# Reading a nanobody interface on a DUF2288 protein

The surface this nanobody covers spans helices, strands and loops of a DUF2288 domain-containing protein from Pseudomonadota, mixing hydrophobic side chains with polar and charged ones.

Target: MSESVSRETLEKAKLNQETSKIAWSELQRYFAQGVVLRVDDSLDLIDVSYQVSVDNKSAVEAWVEQGVLGAVSDEQAQSWFADDRELWAVVVRPWVLVQERVQERF

Starting nanobody: QWQLVESGGGLVQAGGSLRLSCTASGRSVSSYNDGWYRQTAGNEREWVAFIKTSGIIAYADSVKGRFTISRDNAKNTVYLQMNSLKPEDTAVYYCARFEAHITSLYEEEYWGQGTPVTVSS

Backbone model:
């Protein structure tokens, strides 16, 4: 008995495969556009990126209101610039979601 | 609607200077993040510099120390002062303005028509 792989499971696997460590200096152009979203360490980067990919505005609005998702602040950007911080990043066009820490899912 | 118009491009010898201007026309009701980009034939547009509403400025490594971005809010104009120009700076230069709407998952972007810059040796 094989189990069908859900569309969500397949898309999350793709997003996980596309997630990589990137230095902050390589994200400057996206920060300039205002499309870099910081994902708090309490959230799963892949789960958040999936909800963005399916245009789940309600989930995004709730996370923004809770303060666990949002634009990278100028203070945070300056801190990351100072030591060229490596971040886990995944692109969900036009957005770039970043997190300092990612739970491993292989 | 909003239009961005670049000016100031042209032909200049290596070591020379040019000042590019980007004037936004239309009714402004909010601040935007502004930047300069450049493109050579057959390549994607390359980021050059940005200036955020907060006043934070950054430059691509290839132009740092030679180019300066600035903004005159009274004239709704962003400038790129390009000094010590090199043949490698030859490109069409575009200004762009961006506004992100995070909870709506939508980004507005506006581009100028481009102004050619040629640096000869």
């Amino acid at each position: 008995m094989s189990e069908s792989v859900s569309r969500e499971t397949l898309e999350k696997a793709k997003l996980n495969q596309e997630t990589s460590k990137i230095a902050w200096s390589e994200l400057q152009r996206y920060f300039a556009q205002g499309v870099v979203l910081r994902v708090d360490d309490s959230l799963d980067l892949i789960d958040v990126s999936y909800q963005v990919s399916v245009d789940n505005k309600s989930a995004v609005e709730a996370w923004v209101e809770q303060g666990v998702l949002g634009a990278v602040s100028d203070e945070q950007a300056q801190s990351w610039f100072a030591d060229d911080r490596e971040l886990w990043a995944v692109v969900v066009r036009p957005w770039v979601l970043v997190q300092e820490r990612v739970q491993e899912r292989f | 609607q909003w239009q961005l118009v670049e000016s100031g491009g042209g032909l200049v010898q290596a070591g020379g200077s040019l000042r590019l201007s980007c004037t936004a026309s239309g009714r402004s009701v909010s601040s935007y993040n502004d930047g300069w980009y450049r493109q050579t034939a057959g390549n994607e547009r390359e980021w050059v510099a940005f200036i955020k509403t907060s006043g934070i400025i950054a430059y691509a490594d290839s132009v740092k120390g030679r180019f300066t971005i600035s903004r005159d809010n009274a004239k709704n104009t962003v400038y790129l002062q390009m000094n010590s120009l090199k043949p490698e700076d030859t490109a069409v230069y575009y200004c762009a303005r961006f506004e992100a709407h995070i909870t709506s998952l939508y980004e507005e972007e506006y581009w100028g028509q481009g102004t050619p810059v040629t640096v000869s040796s």

All structures and outcomes here come from computation, not measurement. Numbering is sequential along each chain, without an antibody scheme.

Initially, the binder's CDR2 loop meets target F31, A32, D74 and Q78, while its CDR3 reaches across target Q33 to V35, W95 and the helix around V60. Each variant is built on the best design so far.

## K52D/F98D/Y106L

How does K52D/F98D/Y106L stack up against the starting design on predicted binding? Far behind it.

Originally, binder K52 hydrogen-bonds to the target's F31 backbone, F98 rests on target Q33, and Y106 grazes target W95. The variant, with two new carboxylates, cannot be placed reliably, so its contacts offer no explanation.

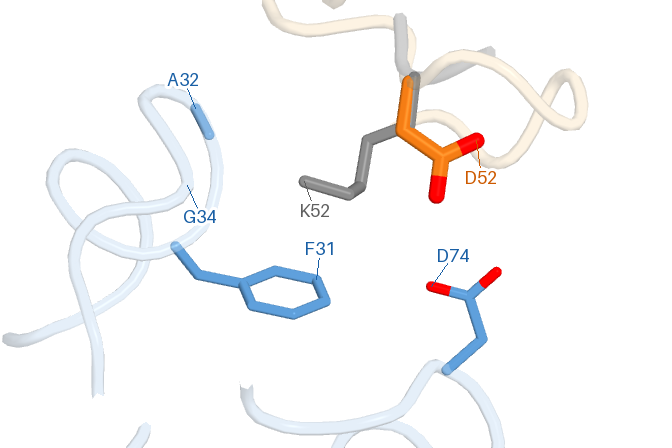
K52D, overlaid on the earlier pose near target F31 and D74, with the old side chain gray, the new orange and target residues blue. Here and below, any dashes link polar atoms that lie close in one sampled model; only those that persist from model to model count as bonds in the text.

## K52V/E107D

Should K52V/E107D be considered a downgrade? Yes, a large predicted downgrade.

Valine cannot donate lysine's hydrogen bond to target F31, and aspartate shortens the side chain that lay against target V35. Either might matter, but no dependable binding arrangement emerges.

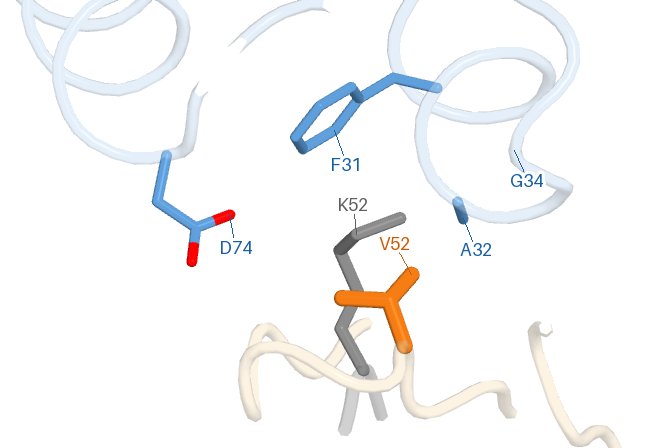
K52V near target F31, A32 and D74.

## F98G/Y106K

What does F98G/Y106K do to binding? It is predicted to impair it severely.

The binder gives up aromatic rings beside target Q33 and W95, and glycine may also loosen CDR3. This remains conjecture, since the variant's placement is uncertain.

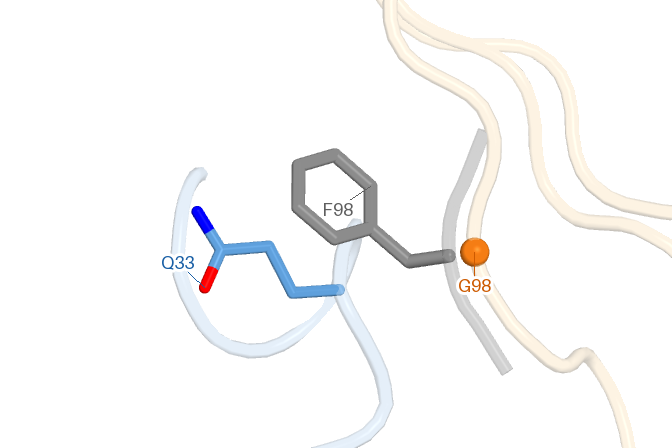
F98G, overlaid on the earlier pose beside target Q33.

## F50Y/A100I/Y106H

Is F50Y/A100I/Y106H a stronger binder than the starting design? No, it is modelled as far weaker.

Binder residue 50 still meets target F31 and A32, 100 meets target G34 and W95, and 106 skims W95. Binder T103 loses target E61, but such similar contacts hardly explain the drop.

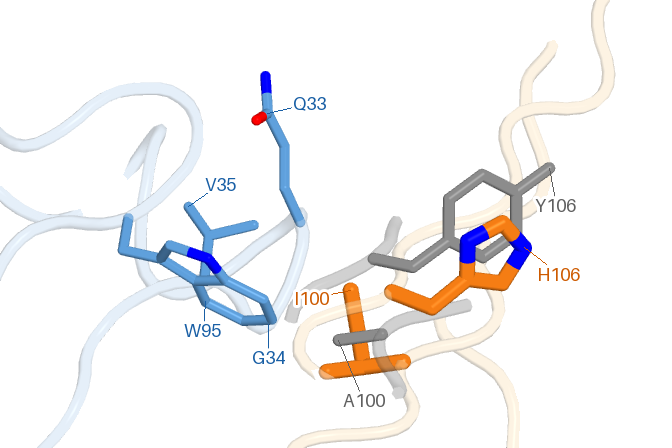
A100I and Y106H near target G34, V35 and W95.

## S54T/E107F

Where does S54T/E107F stand against the starting design? Ahead of it in predicted binding, and both edits carry forward.

Binder T54 keeps serine's hydrogen bond to target D74 and adds packing there. Where E107 met only target V35, F107 also reaches P94 and W95, a nonpolar patch that plausibly suits a ring better than a charge. Elsewhere, binder K52 gains a salt bridge to target D74 and binder N33 a hydrogen bond to the target's A32 backbone. Neither edit can be credited alone.

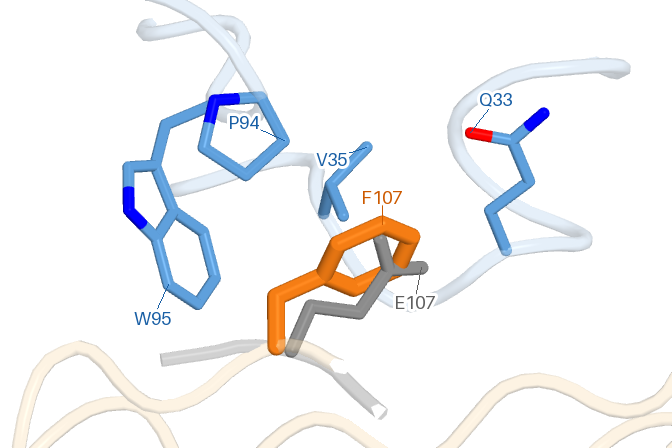
E107F beside target V35, P94 and W95.

## K52R/I56F/Y106S

Is K52R/I56F/Y106S a downgrade from the best design so far? No, a predicted upgrade, and all three edits are kept.

Binder R52 retains the salt bridge to target D74 while hydrogen-bonding to the F31 backbone, a double role that suits arginine's broad charged group. Binder F56 covers target F31, D74 and Q78, where isoleucine met just D74. S106, like tyrosine, only brushes target W95. These gains apparently outweigh binder N33 loosening from target A32 and F107 from target W95.

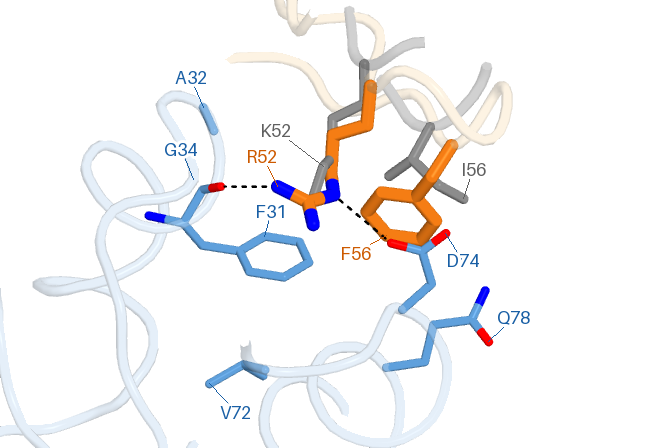
K52R and I56F near target F31, D74 and Q78.

## H101D/T103L/S104E

How does H101D/T103L/S104E affect binding? It leaves predicted binding about unchanged and is not adopted.

Binder L103 lies against target E61 and V64 as threonine did. Positions 101 and 104 remain at the fringes of target W95 and K57, which may be why new charges are tolerated. Binder L105 loses target V52.

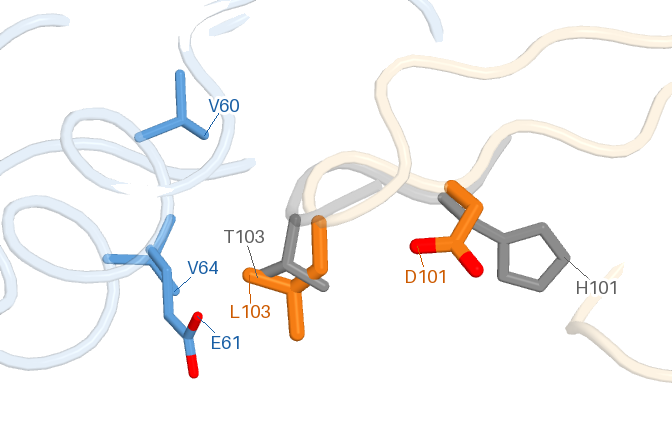
T103L and H101D with target V60, E61 and V64.

## N33A/H101D

Does N33A/H101D bind more strongly than the best design so far? No, it is expected to bind more weakly.

Binder N33 lightly touches target A32, Q33 and G34; alanine grazes only A32. D101 stays marginal to target W95, and binder L105 again loses target V52. Both also occurred in the preceding, level variant, so suspicion falls on N33A, though it is not isolated.

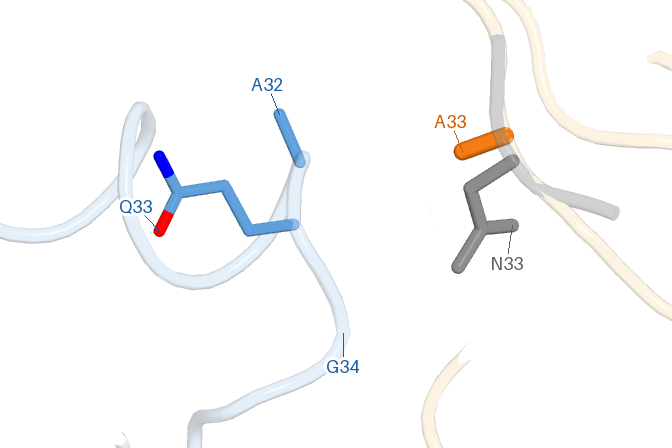
N33A beside target A32, Q33 and G34.

## F50L/R52W

How does F50L/R52W compare with the best design so far? Its computed binding falls far behind.

Binder L50 keeps target A32 but loses Q28 and F31. W52 lies against target F31 and A32 without arginine's hydrogen bond or its salt bridge to D74. Hydrophobic bulk seems a poor substitute for those polar links.

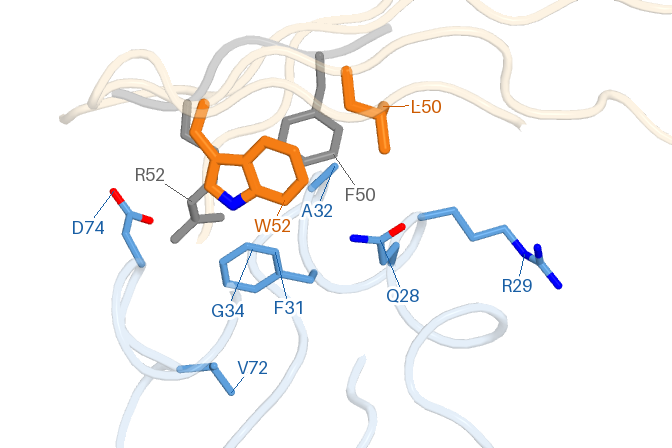
R52W and F50L near target Q28, F31, A32 and D74.

## R52M/I102S/S104Q

Should we count R52M/I102S/S104Q as a step down? Yes, a steep one in predicted binding.

Binder M52 touches target F31 but makes neither of arginine's polar links. I102 nestled among target L37, G70, A71 and W95, a largely hydrophobic patch that small, polar serine scarcely reaches. Position 104 stays peripheral to target K57, making the other two edits likelier causes.

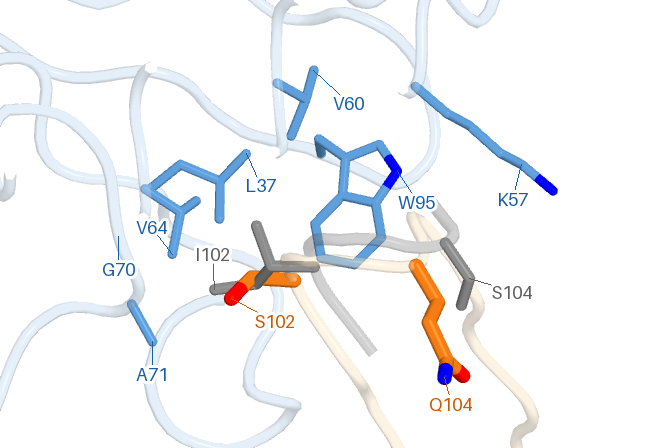
I102S and S104Q with target L37, K57, A71 and W95.

## F50Y/T54K/F56K

What happens to binding with F50Y/T54K/F56K? It is predicted to weaken.

Binder Y50 loses target Q28, and K54 drops threonine's hydrogen bond to target D74. K56 hydrogen-bonds to target Q78 but leaves F31. Neither lysine forms a salt bridge with D74, suggesting that nearby positive charge is not enough.

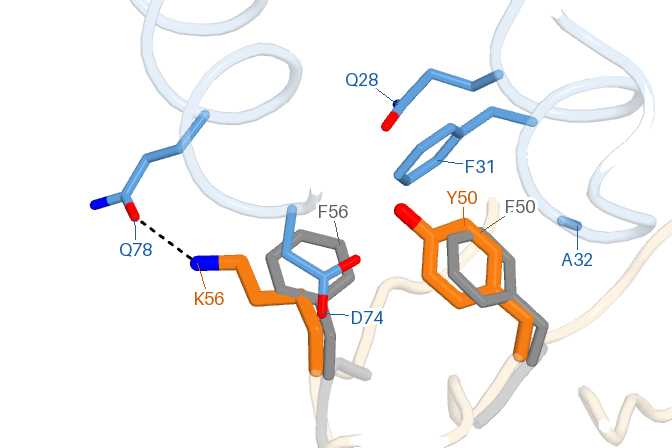
F50Y and F56K near target F31, D74 and Q78.

## N33L/F50V/L105F

Is N33L/F50V/L105F a stronger binder? No, it is computed to be weaker.

Binder L33 settles against target Q33 and G34, but V50 loses target Q28 and F31. F105 gains target N56 and K57 while leaving W95, and binder I102 loses target G70 and A71. The new contacts apparently do not repay the lost ones.

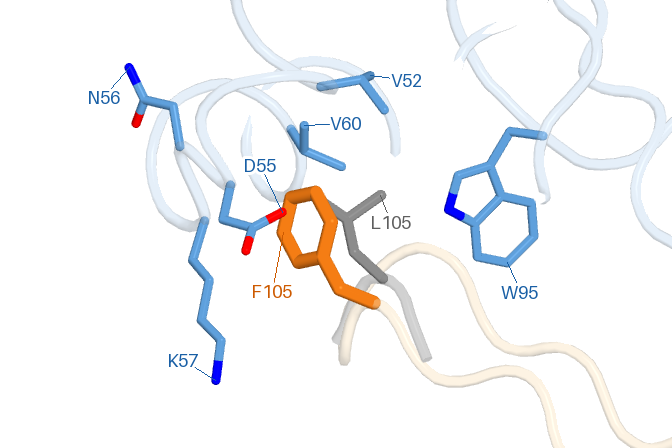
L105F among target V52, N56, K57 and W95.

## T103I/S104E/L105W

How does T103I/S104E/L105W measure up to the best design so far? It trails in predicted binding.

Binder I103 keeps target E61 and V64, while E104 makes no lasting contact. W105 trades target W95 for K57, and binder I102 exchanges target G70 and A71 for V60. A large ring at 105 may reseat the loop.

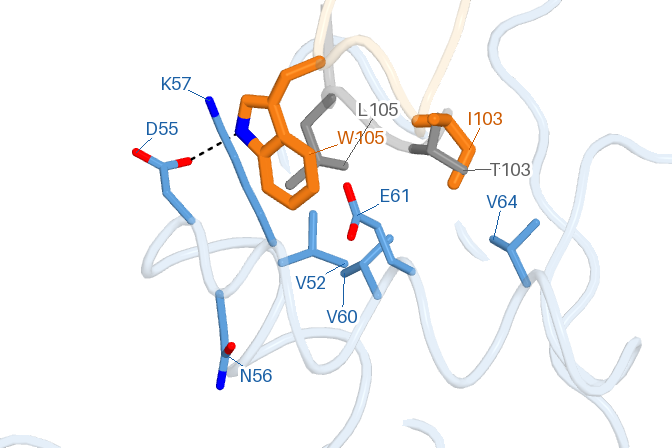
L105W and T103I near target K57, V60, E61 and V64.

## F50R/F107N

Does F50R/F107N amount to a downgrade? Yes, a large one is predicted.

Binder R50 holds target F31 and A32 but loses Q28. N107 keeps only target P94, giving up Q33 and V35. Both edits put polar groups where rings met mostly nonpolar surface, a plausible mismatch.

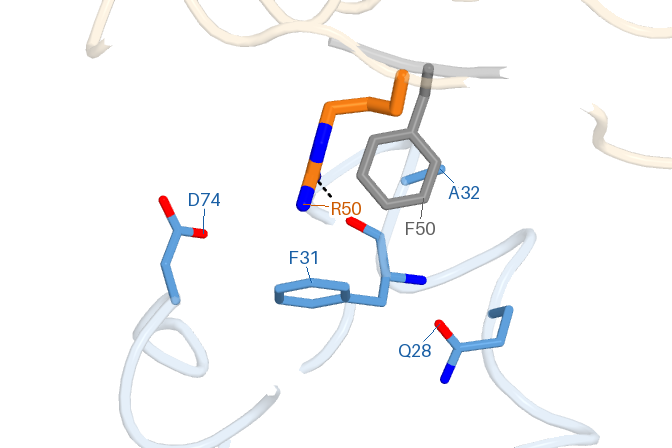
F50R beside target Q28, F31 and A32.

## T54K/T103V/S106I

What does T54K/T103V/S106I do to binding? Modelled binding is essentially unchanged, and the edits are not kept.

Binder V103 preserves the contacts with target E61 and V64, and I106 still only skims target W95. K54 loses the hydrogen bond to target D74, while binder R52 gains one to the target's V72 backbone. The bond from 54 thus seems dispensable, or replaceable.

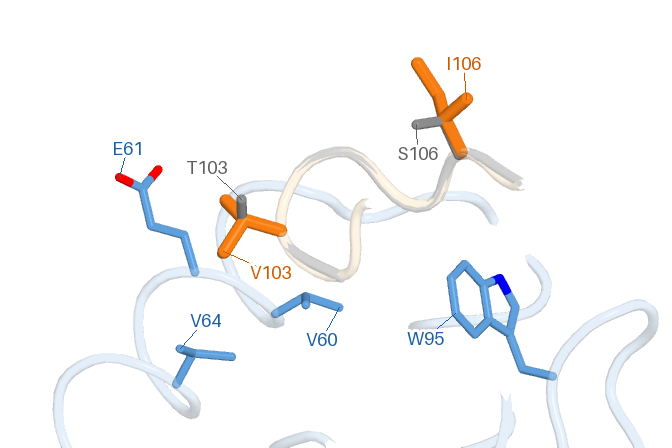
T103V and S106I with target E61, V64 and W95.

## F56T/L105F

Is F56T/L105F stronger than the best design so far? No, its predicted binding is weaker.

Binder T56 gains a hydrogen bond to target D74 but surrenders the ring's contacts with F31 and Q78. F105 again leaves target W95, and binder I102 again loses target G70 and A71. Either loop could be responsible.

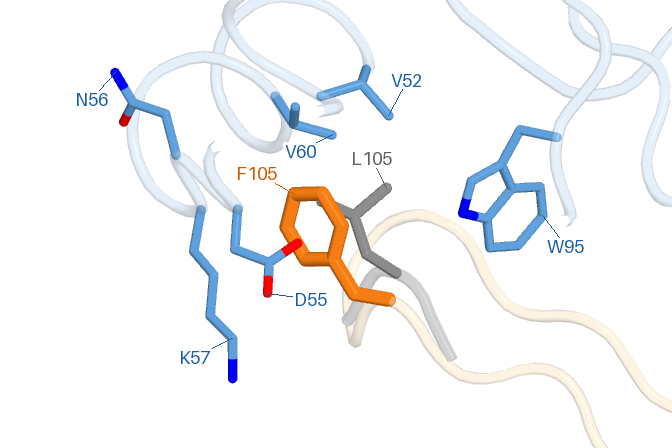
L105F near target D55, K57, V60 and W95.

## F50N/T103A/L105Q

Where does F50N/T103A/L105Q land on predicted binding? Behind the best design so far.

Binder N50 retains only target A32, and A103 hardly reaches target E61 and V64. Q105 hydrogen-bonds to target D55 but loses V52 and W95, while binder I102 slips from target G70 and A71. The added bond probably cannot offset so much lost packing.

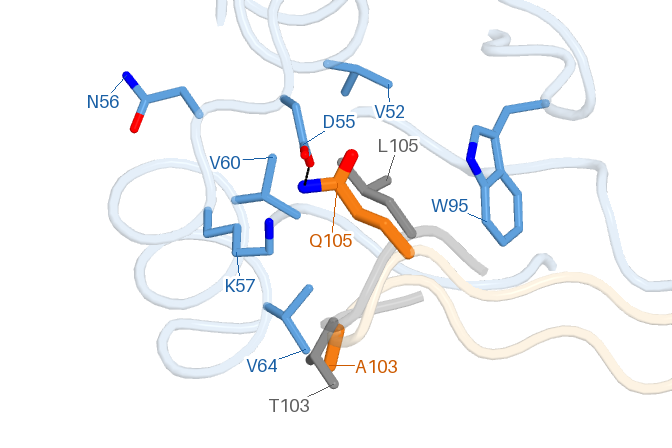
L105Q and T103A with target V52, D55, V64 and W95.

## R52Y/F107Y

Should R52Y/F107Y be called a downgrade? Yes, predicted binding drops sharply.

Binder Y52 preserves the hydrogen bond to the target's F31 backbone but, being neutral, cannot form the salt bridge to D74. Y107 keeps target V35 and P94 and loses Q33. The missing charge fits the other results at 52, although the edits are not separated.

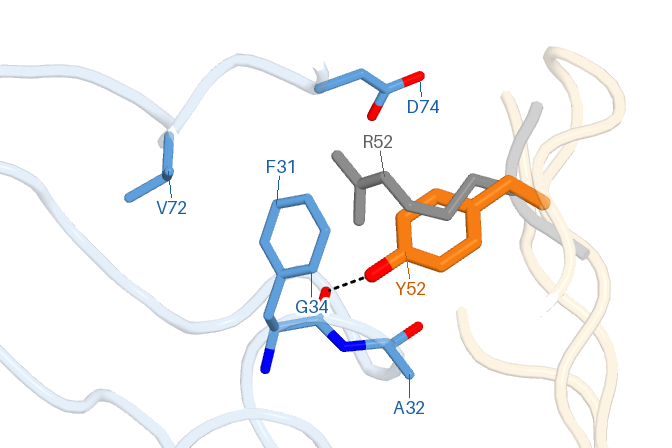
R52Y beside target F31, A32 and D74.

## What this target wants from a binder

The best design overall carries K52R/S54T/I56F/Y106S/E107F. It has a confidently modelled interface and is predicted to bind far better than the start.

Final nanobody: QWQLVESGGGLVQAGGSLRLSCTASGRSVSSYNDGWYRQTAGNEREWVAFIRTTGFIAYADSVKGRFTISRDNAKNTVYLQMNSLKPEDTAVYYCARFEAHITSLSFEEYWGQGTPVTVSS

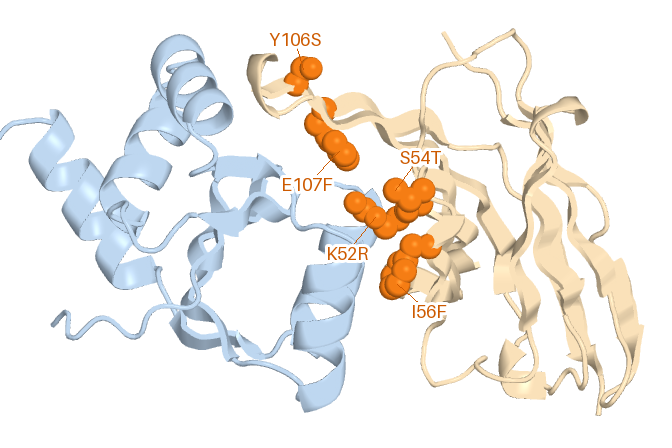
The final complex, with the target pale blue, the binder pale orange and side chains that differ from the start as orange spheres.

Because edits always came in groups, preferences at single positions are inferences. In CDR2, the predictions favor arginine at 52, linking target D74 and the F31 backbone, with phenylalanines at 50 and 56 against target F31.

In CDR3, they favor A100, I102 and L105 as compact hydrophobic side chains around target W95, with F98 on target Q33 and F107 on target V35 and P94. Binder positions 54, 101, 104 and 106 appear more permissive, and 103 accepts threonine, valine or leucine.

The predictions disfavor removing the positive charge at binder position 52, replacing binder N33 or F50, stripping the rings from 56, 98 or 107, shrinking I102 to a polar residue, and putting an aromatic or polar side chain at 105.